# Tuning a minibinder against a TlpA family protein disulfide reductase

The target is a TlpA family protein disulfide reductase from Gammaproteobacteria.

Target sequence: MKLLILIVFMAFWLTGCTQPGDELPGAGQWRVINYWAIWCAPCREEIPELNALDDRTELMVFAVNYDGQNGEALQAQAAEMGITFTLLEQDPGATLGVERPRVLPTTLLVNPQGAVTDTLVGPQTLESLLTVWRGRSER

Starting binder sequence: MSERDKKFIKYLKKYYPDAKLERKEDGTFYLTYEVNGKEYELEAFRDEKRDSDGYNIFYAVRKKN

A model of the two together, with the target as the first chain:
């Protein structure tokens, strides 16, 4: 019975975006994704603010190396930058349905369901990130 | 040279103290930066759309093509 293929195809188009559980750790929590590189001085400027944000129990903070570093090279560059939050070895952008950032620093806010609610270009502060998060949540 | 350019140059020299800065006609800057034995050619620019009063400047970079 080949008519079932047409029905499934139409239903697929009507559902639009699929929002499954993402590969990003911390599903069910608000998450902050920070794109950085060793050559990015404004990334270095904001990293202490992101370290401070990571100390908050309500937000999970992740670092994504823009140049795709992994392993020992990633660890060495992150240590040189002073990053104390969690390092991701893969860019979660495809899973989140977002394009790779064009400029650095770029910071994403991701809701508990895995949807990107905000894309912030330029260095952020602890207060700027808390303001955006509070505006999106009721804590 | 505008006051905004002077402020931006001061900011860039704070974070890229040894870089040679070259101002483009559109107000962005080319710079070179060496870290861990590798040289990077960068474009640096201000994102003015974030701040409507013109006094707050934030800064973004990308690799030069």
């Amino acid at each position: 019975m080949k008519l079932l293929i047409l029905i499934v195809f139409m239903a697929f188009w009507l559902t639009g975006c699929t929002q499954p559980g993402d590969e990003l750790p911390g599903a069910g929590q608000w998450r902050v994704i920070n794109y950085w590189a060793i050559w990015c001085a404004p990334c270095r400027e904001e990293i202490p603010e992101l370290n401070a944000l990571d100390d908050r129990t309500e937000l999970m903070v992740f670092a994504v190396n823009y140049d795709g570093q992994n392993g020992e090279a990633l660890q060495a560059q992150a240590a040189e930058m002073g990053i104390t939050f969690t390092l991701l070895e893969q860019d979660p952008g495809a899973t989140l349905g977002v394009e790779r950032p064009r400029v650095l620093p770029t910071t994403l806010l991701v809701n508990p369901q895995g949807a990107v609610t905000d894309t912030l270009v330029g260095p952020q502060t602890l207060e700027s990130l808390l303001t955006v998060w509070r505006g999106r949540s009721e804590r | 040279m505008s006051e905004r350019d002077k402020k931006f140059i001061k900011y860039l020299k704070k974070y890229y103290p040894d870089a040679k800065l070259e101002r483009k006609e559109d107000g962005t800057f080319y710079l070179t930066y060496e870290v861990n034995g590798k040289e990077y050619e960068l474009e640096a620019f201000r994102d003015e759309k974030r701040d409507s009063d013109g006094y707050n400047i934030f800064y973004a970079v990308r690799k030069k093509n």

Every structure and outcome here is computed, and none is measured.

## Y16V+F58H

Of the two, this mutant and the starting design that serves as the reference, the better predicted binder is the reference. The binder's loop residue Y16 hydrogen-bonds to the target backbone at W39 and A41, which a valine side chain cannot do. The binder adopts another pose, with V16 against target V121. Binder position 58 leaves target P123 and only grazes W39.

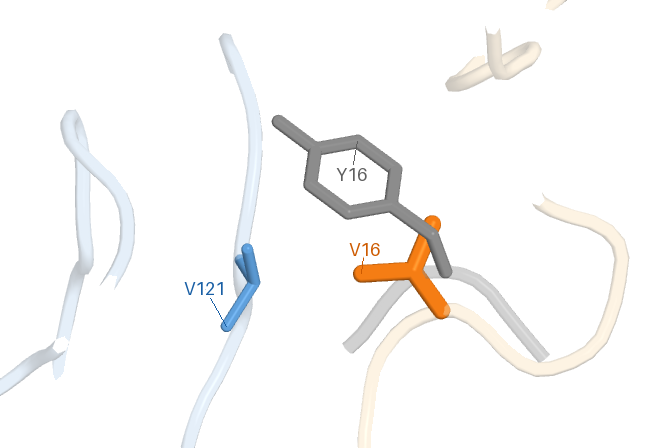
Y16V near target V121, with the old side chain gray, the new one orange and the target blue. Only one of the repeated predictions is pictured each time, with dashes for its possible hydrogen bonds; the discussion ignores those that don't recur across predictions.

## Y16F+Y59K

Scoring Y16F+Y59K suggests much poorer binding, so the reference stays. Binder F16 rests against target W39 and A41 but lacks the hydroxyl for hydrogen bonding. In binder strand 4, K59 gives up the tyrosine's contact with target P42. The pose shifts, breaking polar links to target E80 and D67. The Y16 hydroxyl may help position the binder, though the pair does not isolate it.

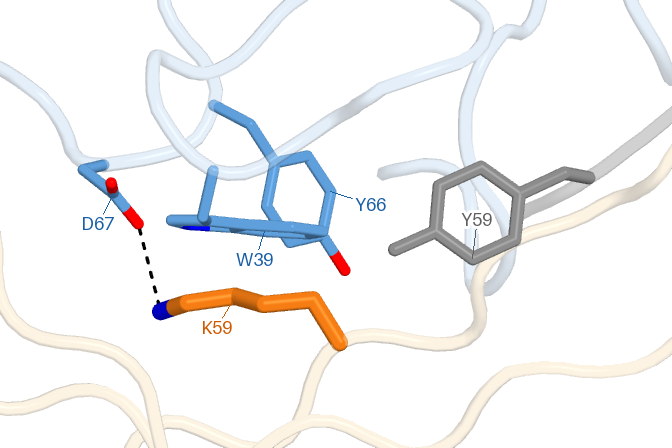
Y59K, with target W39, Y66 and D67.

## R50K+I57P

Per the model, binding after R50K+I57P moves upward, and this mutant becomes the reference. Both positions lie in binder loops. R50 only brushes target V121, G122 and Q124, while K50, I57 and P57 have no lasting target contact. Elsewhere, binder Y59 gains target G122, and binder Y11 loses its hydrogen bond to target E45. Proline may stiffen the loop, but the contacts offer no clear explanation.

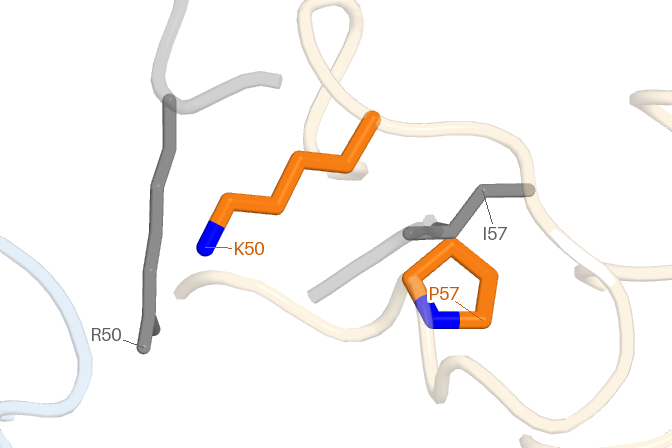
R50K+I57P, with no target residue near enough to draw.

## Y40H+V61A

The model says Y40H+V61A weakens the interface, and the pair is dropped. In binder strand 3, H40 lies against target W39 as the tyrosine does. In strand 4, V61 fits against target W39 and C40 and makes a backbone hydrogen bond with L104. A61 trades all this for contact with target V103, which suggests that alanine is too small here.

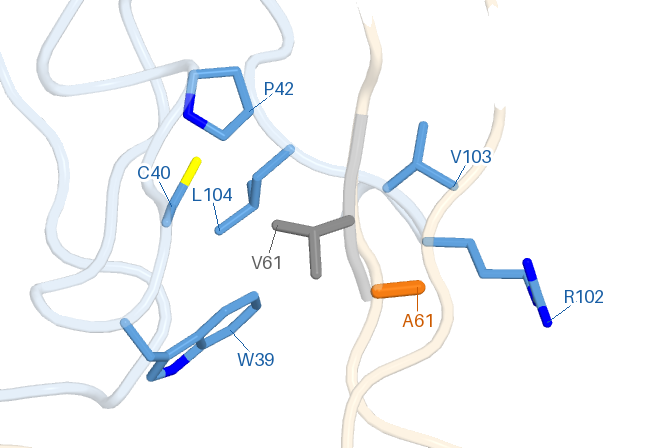
V61A among target W39, C40, P42, V103 and L104.

## Y16V+R62W

Between the reference and Y16V+R62W, the reference is predicted to bind far better. Binder V16 again forfeits the hydrogen bonds to target W39 and A41 and ends up beside V121 in a different pose. In binder strand 4, R62 leans on target V103, whereas W62 finds no stable partner. The repeated displacement points to Y16 as an anchor.

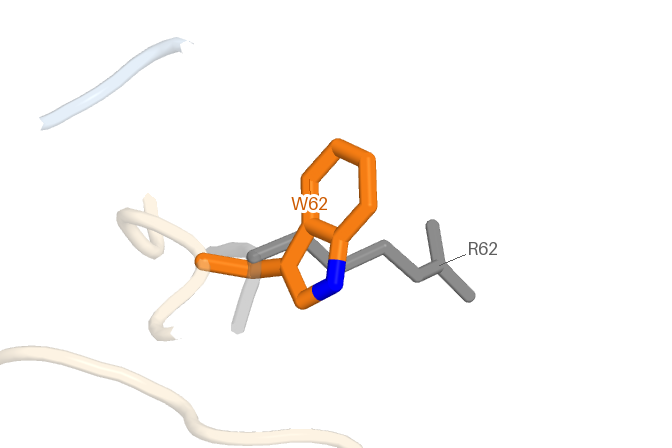
R62W, with no target residue within drawing distance.

## Y15F+F58A

Scoring Y15F+F58A suggests poorer binding, so neither mutation is kept. In binder helix 1, F15 still meets target A41 and E45 but cannot hydrogen-bond to the glutamate. A58 removes the loop ring that covers target P42 in the reference, and binder Y59 slips off target V121 and G122. Either mutation could be responsible.

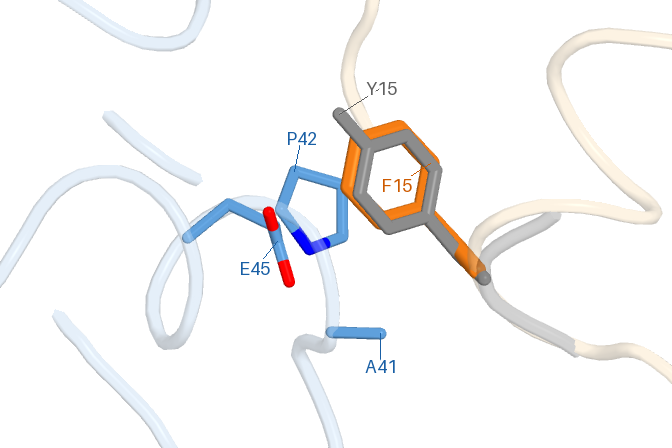
Y15F beside target A41, P42 and E45.

## Y33H+Y40R

Relative to the reference, modelled binding after Y33H+Y40R falls sharply, and the mutant is set aside. Binder Y33 and Y40, in strands 2 and 3, both press against target W39. More polar side chains plausibly suit that large indole less well. The mutant cannot be placed reliably on the target, so its contacts are unknown.

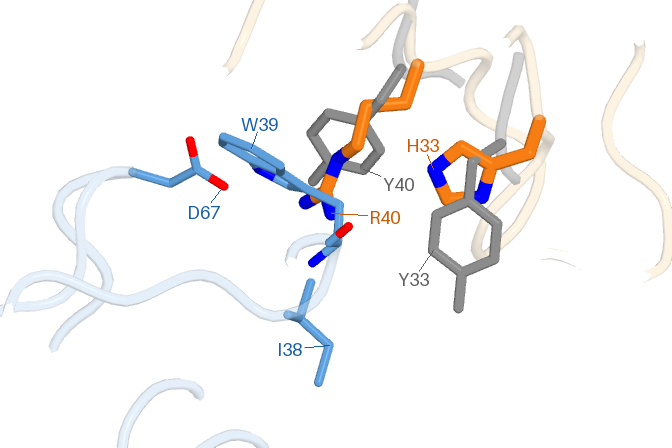
Y33H+Y40R laid onto the reference pose, with target I38, W39 and D67.

## L42A+Y59V

The model says L42A+Y59V loosens the interface, so the reference stands. Shortening binder L42 in strand 3 removes a hydrophobic contact with target W39. Binder V59 touches target P42, replacing the tyrosine's packing against V121 and G122 and its hydrogen bond to the V121 backbone. Gains elsewhere, including a hydrogen bond from binder Y33 to the target W39 backbone, apparently fail to compensate.

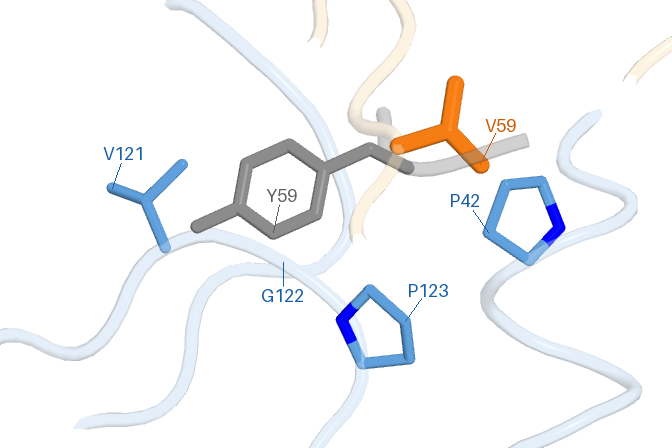
Y59V, with target P42, V121, G122 and P123.

## F58S+V61W

Of the reference and this mutant, the better predicted binder is the reference, by a wide margin. Binder S58 leaves target P42 and only skims V121 and G122. Binder W61 keeps the backbone bond with target L104 but moves from W39 and C40 to P42, perhaps because it is too bulky for valine's place. A new salt bridge between binder K14 and target E45 does not rescue the pair.

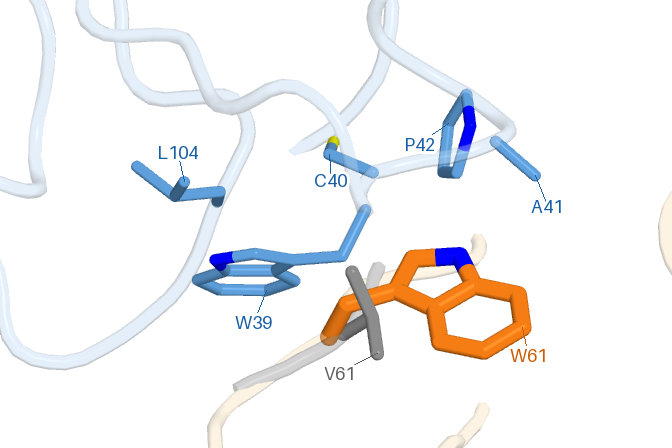
V61W among target W39, C40, A41, P42 and L104.

## A60I+V61Y

Scoring A60I+V61Y points to weaker binding, and the pair is discarded. In binder strand 4, I60 keeps alanine's contact with target V103 and adds V121. Binder Y61 behaves like the tryptophan, holding the bond to target L104 while exchanging W39 and C40 for P42. Binder F58 and Y59 also lose packing, so a ring at 61 may crowd its neighbors.

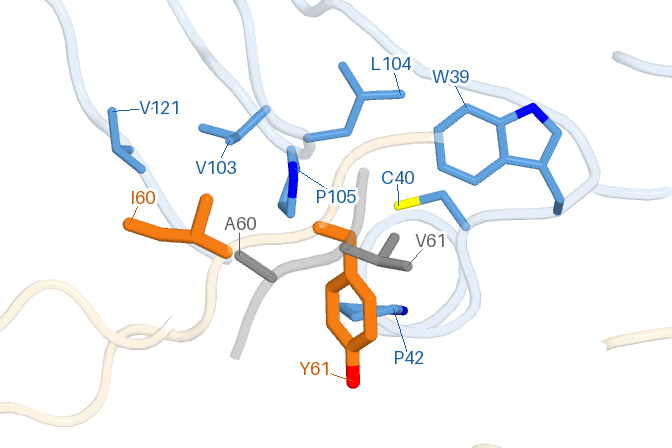
A60I+V61Y, with target W39, C40, P42, V103, L104 and V121.

## Y15L+Y59G

Per the model, binding after Y15L+Y59G stays about level, and the reference is retained. Binder L15 loses the hydrogen bond to target E45 but fits against A41, P42 and E45. Binder G59 gives up the tyrosine's hold on target V121 and G122, leaving only glancing contacts. Either these tyrosines contribute little, or the leucine's packing offsets their loss.

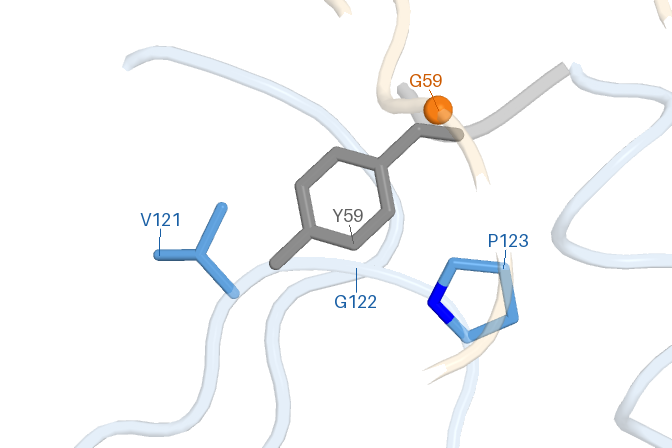
Y59G beside target V121, G122 and P123.

## V61W+K63N

The model says V61W+K63N greatly weakens the interface, so the reference is unchanged. In binder strand 4, K63 lies along target W39 and forms a salt bridge with D67, while the shorter, neutral N63 does neither. Binder W61 again moves to target P42, this time losing the L104 backbone bond as the pose shifts. The strand appears to lose both fit and charge pairing.

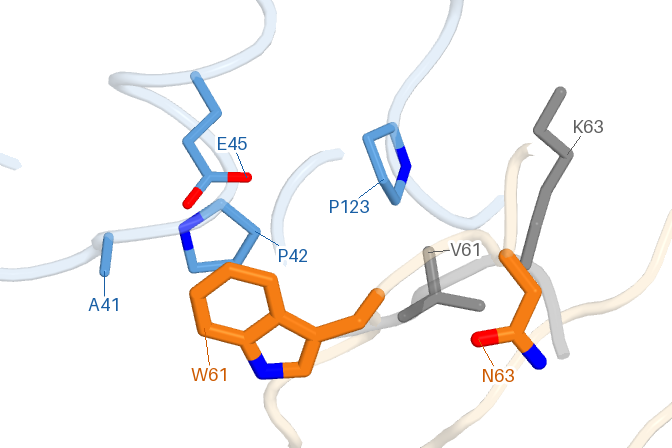
V61W+K63N, with target A41, P42, E45 and P123.

## Y15M+A60Y

Between the reference and Y15M+A60Y, the better predicted binder is the mutant, which becomes the new reference. Where binder A60 reaches only target V103, Y60 spreads across V103, V121 and G122. Binder M15 keeps contact with target A41 and E45 without a hydrogen bond, and binder F58 moves onto target G122 and P123. Broader cover of this largely nonpolar patch is a plausible cause, although methionine may also contribute.

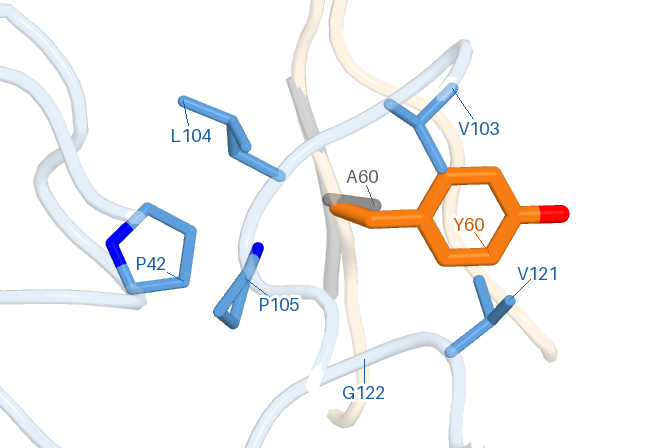
A60Y among target V103, L104, P105, V121 and G122.

## Y60F+V61A

Scoring Y60F+V61A suggests far poorer binding, and the pair is rejected. Binder F60 covers the same target residues as the tyrosine. Binder A61 retains the backbone bond with target L104 but loses valine's packing against W39, C40 and P42. That gap seems the likelier cause, although a role for the missing hydroxyl cannot be excluded.

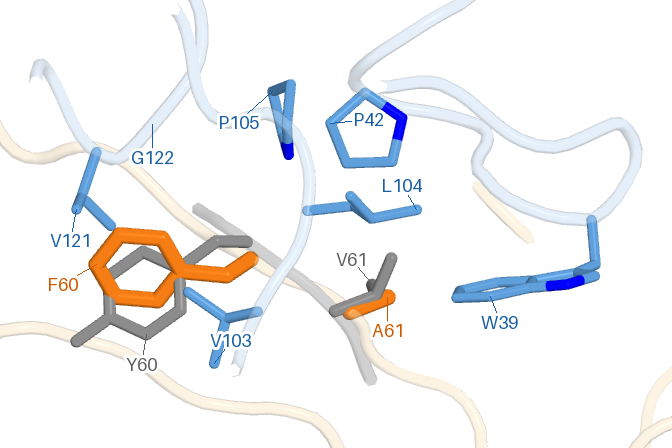
Y60F+V61A, with target W39, P42, V103, L104, V121 and G122.

## Y59N+Y60V

Modelled binding after Y59N+Y60V moves downward, so the reference holds. Binder N59 touches target P42, as Y59 now does. Binder V60 meets target V103 and L104 but falls short of V121 and G122. This is consistent with a ring's longer reach being useful at position 60.

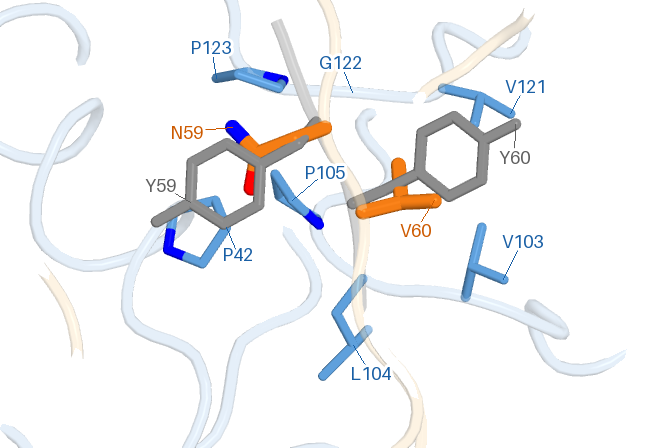
Y59N+Y60V, with target P42, V103, L104, V121 and G122.

## L31F+K63R

The model says L31F+K63R strengthens the interface, and this mutant takes over as the reference. Binder R63 preserves lysine's contact with target W39 and its salt bridge with D67. Position 31, in binder strand 2, has no persistent target contact with either side chain.

Elsewhere, binder V61 loses target C40, while the binder's loop residue Y55 settles against target E46 and P123 and hydrogen-bonds to the Q124 backbone. This added patch may explain the gain, but the contacts do not show how either mutation brings it about.

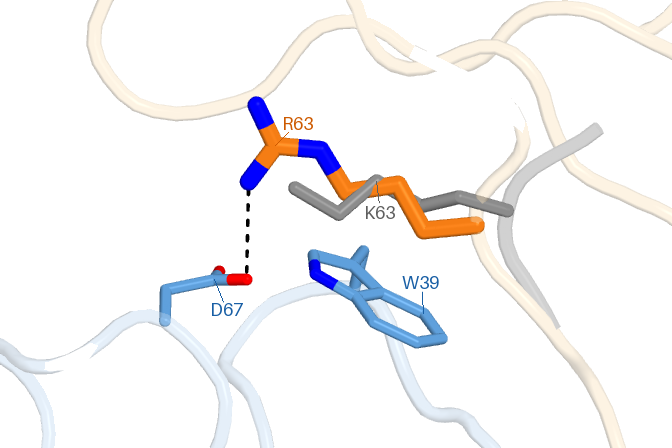
K63R beside target W39 and D67.

## N36H+Y59F

Of the reference and N36H+Y59F, the reference is expected to bind better. In a binder loop, H36 keeps the hydrogen bond to target E80 and adds contact with I38, while binder F59 stays on target P42. However, binder Y55 lets go of target E46, P123 and Q124. That indirect loss may be why locally mild mutations carry a cost.

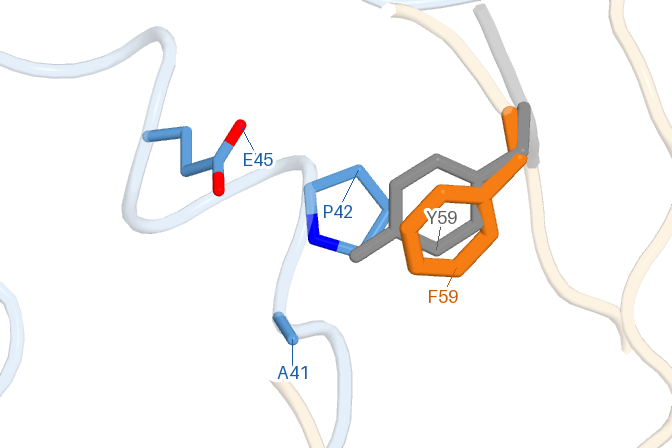
Y59F, with target A41, P42 and E45.

## What the target wants from a binder

The best design carries Y15M+L31F+R50K+I57P+A60Y+K63R. It is predicted to bind far better than the starting design, and its interface is modelled with confidence.

Final binder sequence: MSERDKKFIKYLKKMYPDAKLERKEDGTFYFTYEVNGKEYELEAFRDEKKDSDGYNPFYYVRRKN

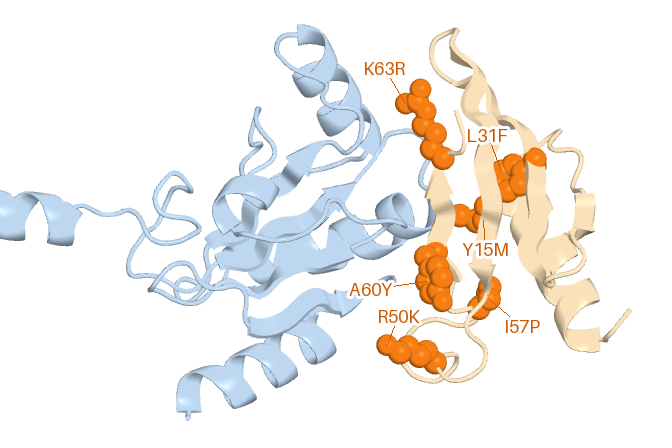
The final complex, with the target pale blue, the binder pale orange and the mutated side chains as orange spheres.

The predictions favor surrounding target W39 with aromatic and aliphatic side chains, here binder Y33, Y40, L42 and V61. They also favor tyrosine at binder position 16, to hydrogen-bond to the target backbone, and a long, positively charged residue at 63, to pair with target D67. Valine is preferred at 61, where the binder backbone bonds to target L104.

Across the target's V103 and V121 to T125 loops, the predictions favor broad aromatic cover from binder Y60, F58 and Y55. Binder position 15 appears to accept leucine or methionine without a hydrogen bond to target E45. Position 59 is less clear, since most replacements accompany a predicted loss but glycine does not.

The predictions argue against alanine or a large ring at binder position 61, removing the hydroxyl at 16, and making the residues around target W39 smaller or more polar. Because every mutation comes paired with another, these preferences for single positions remain inferences.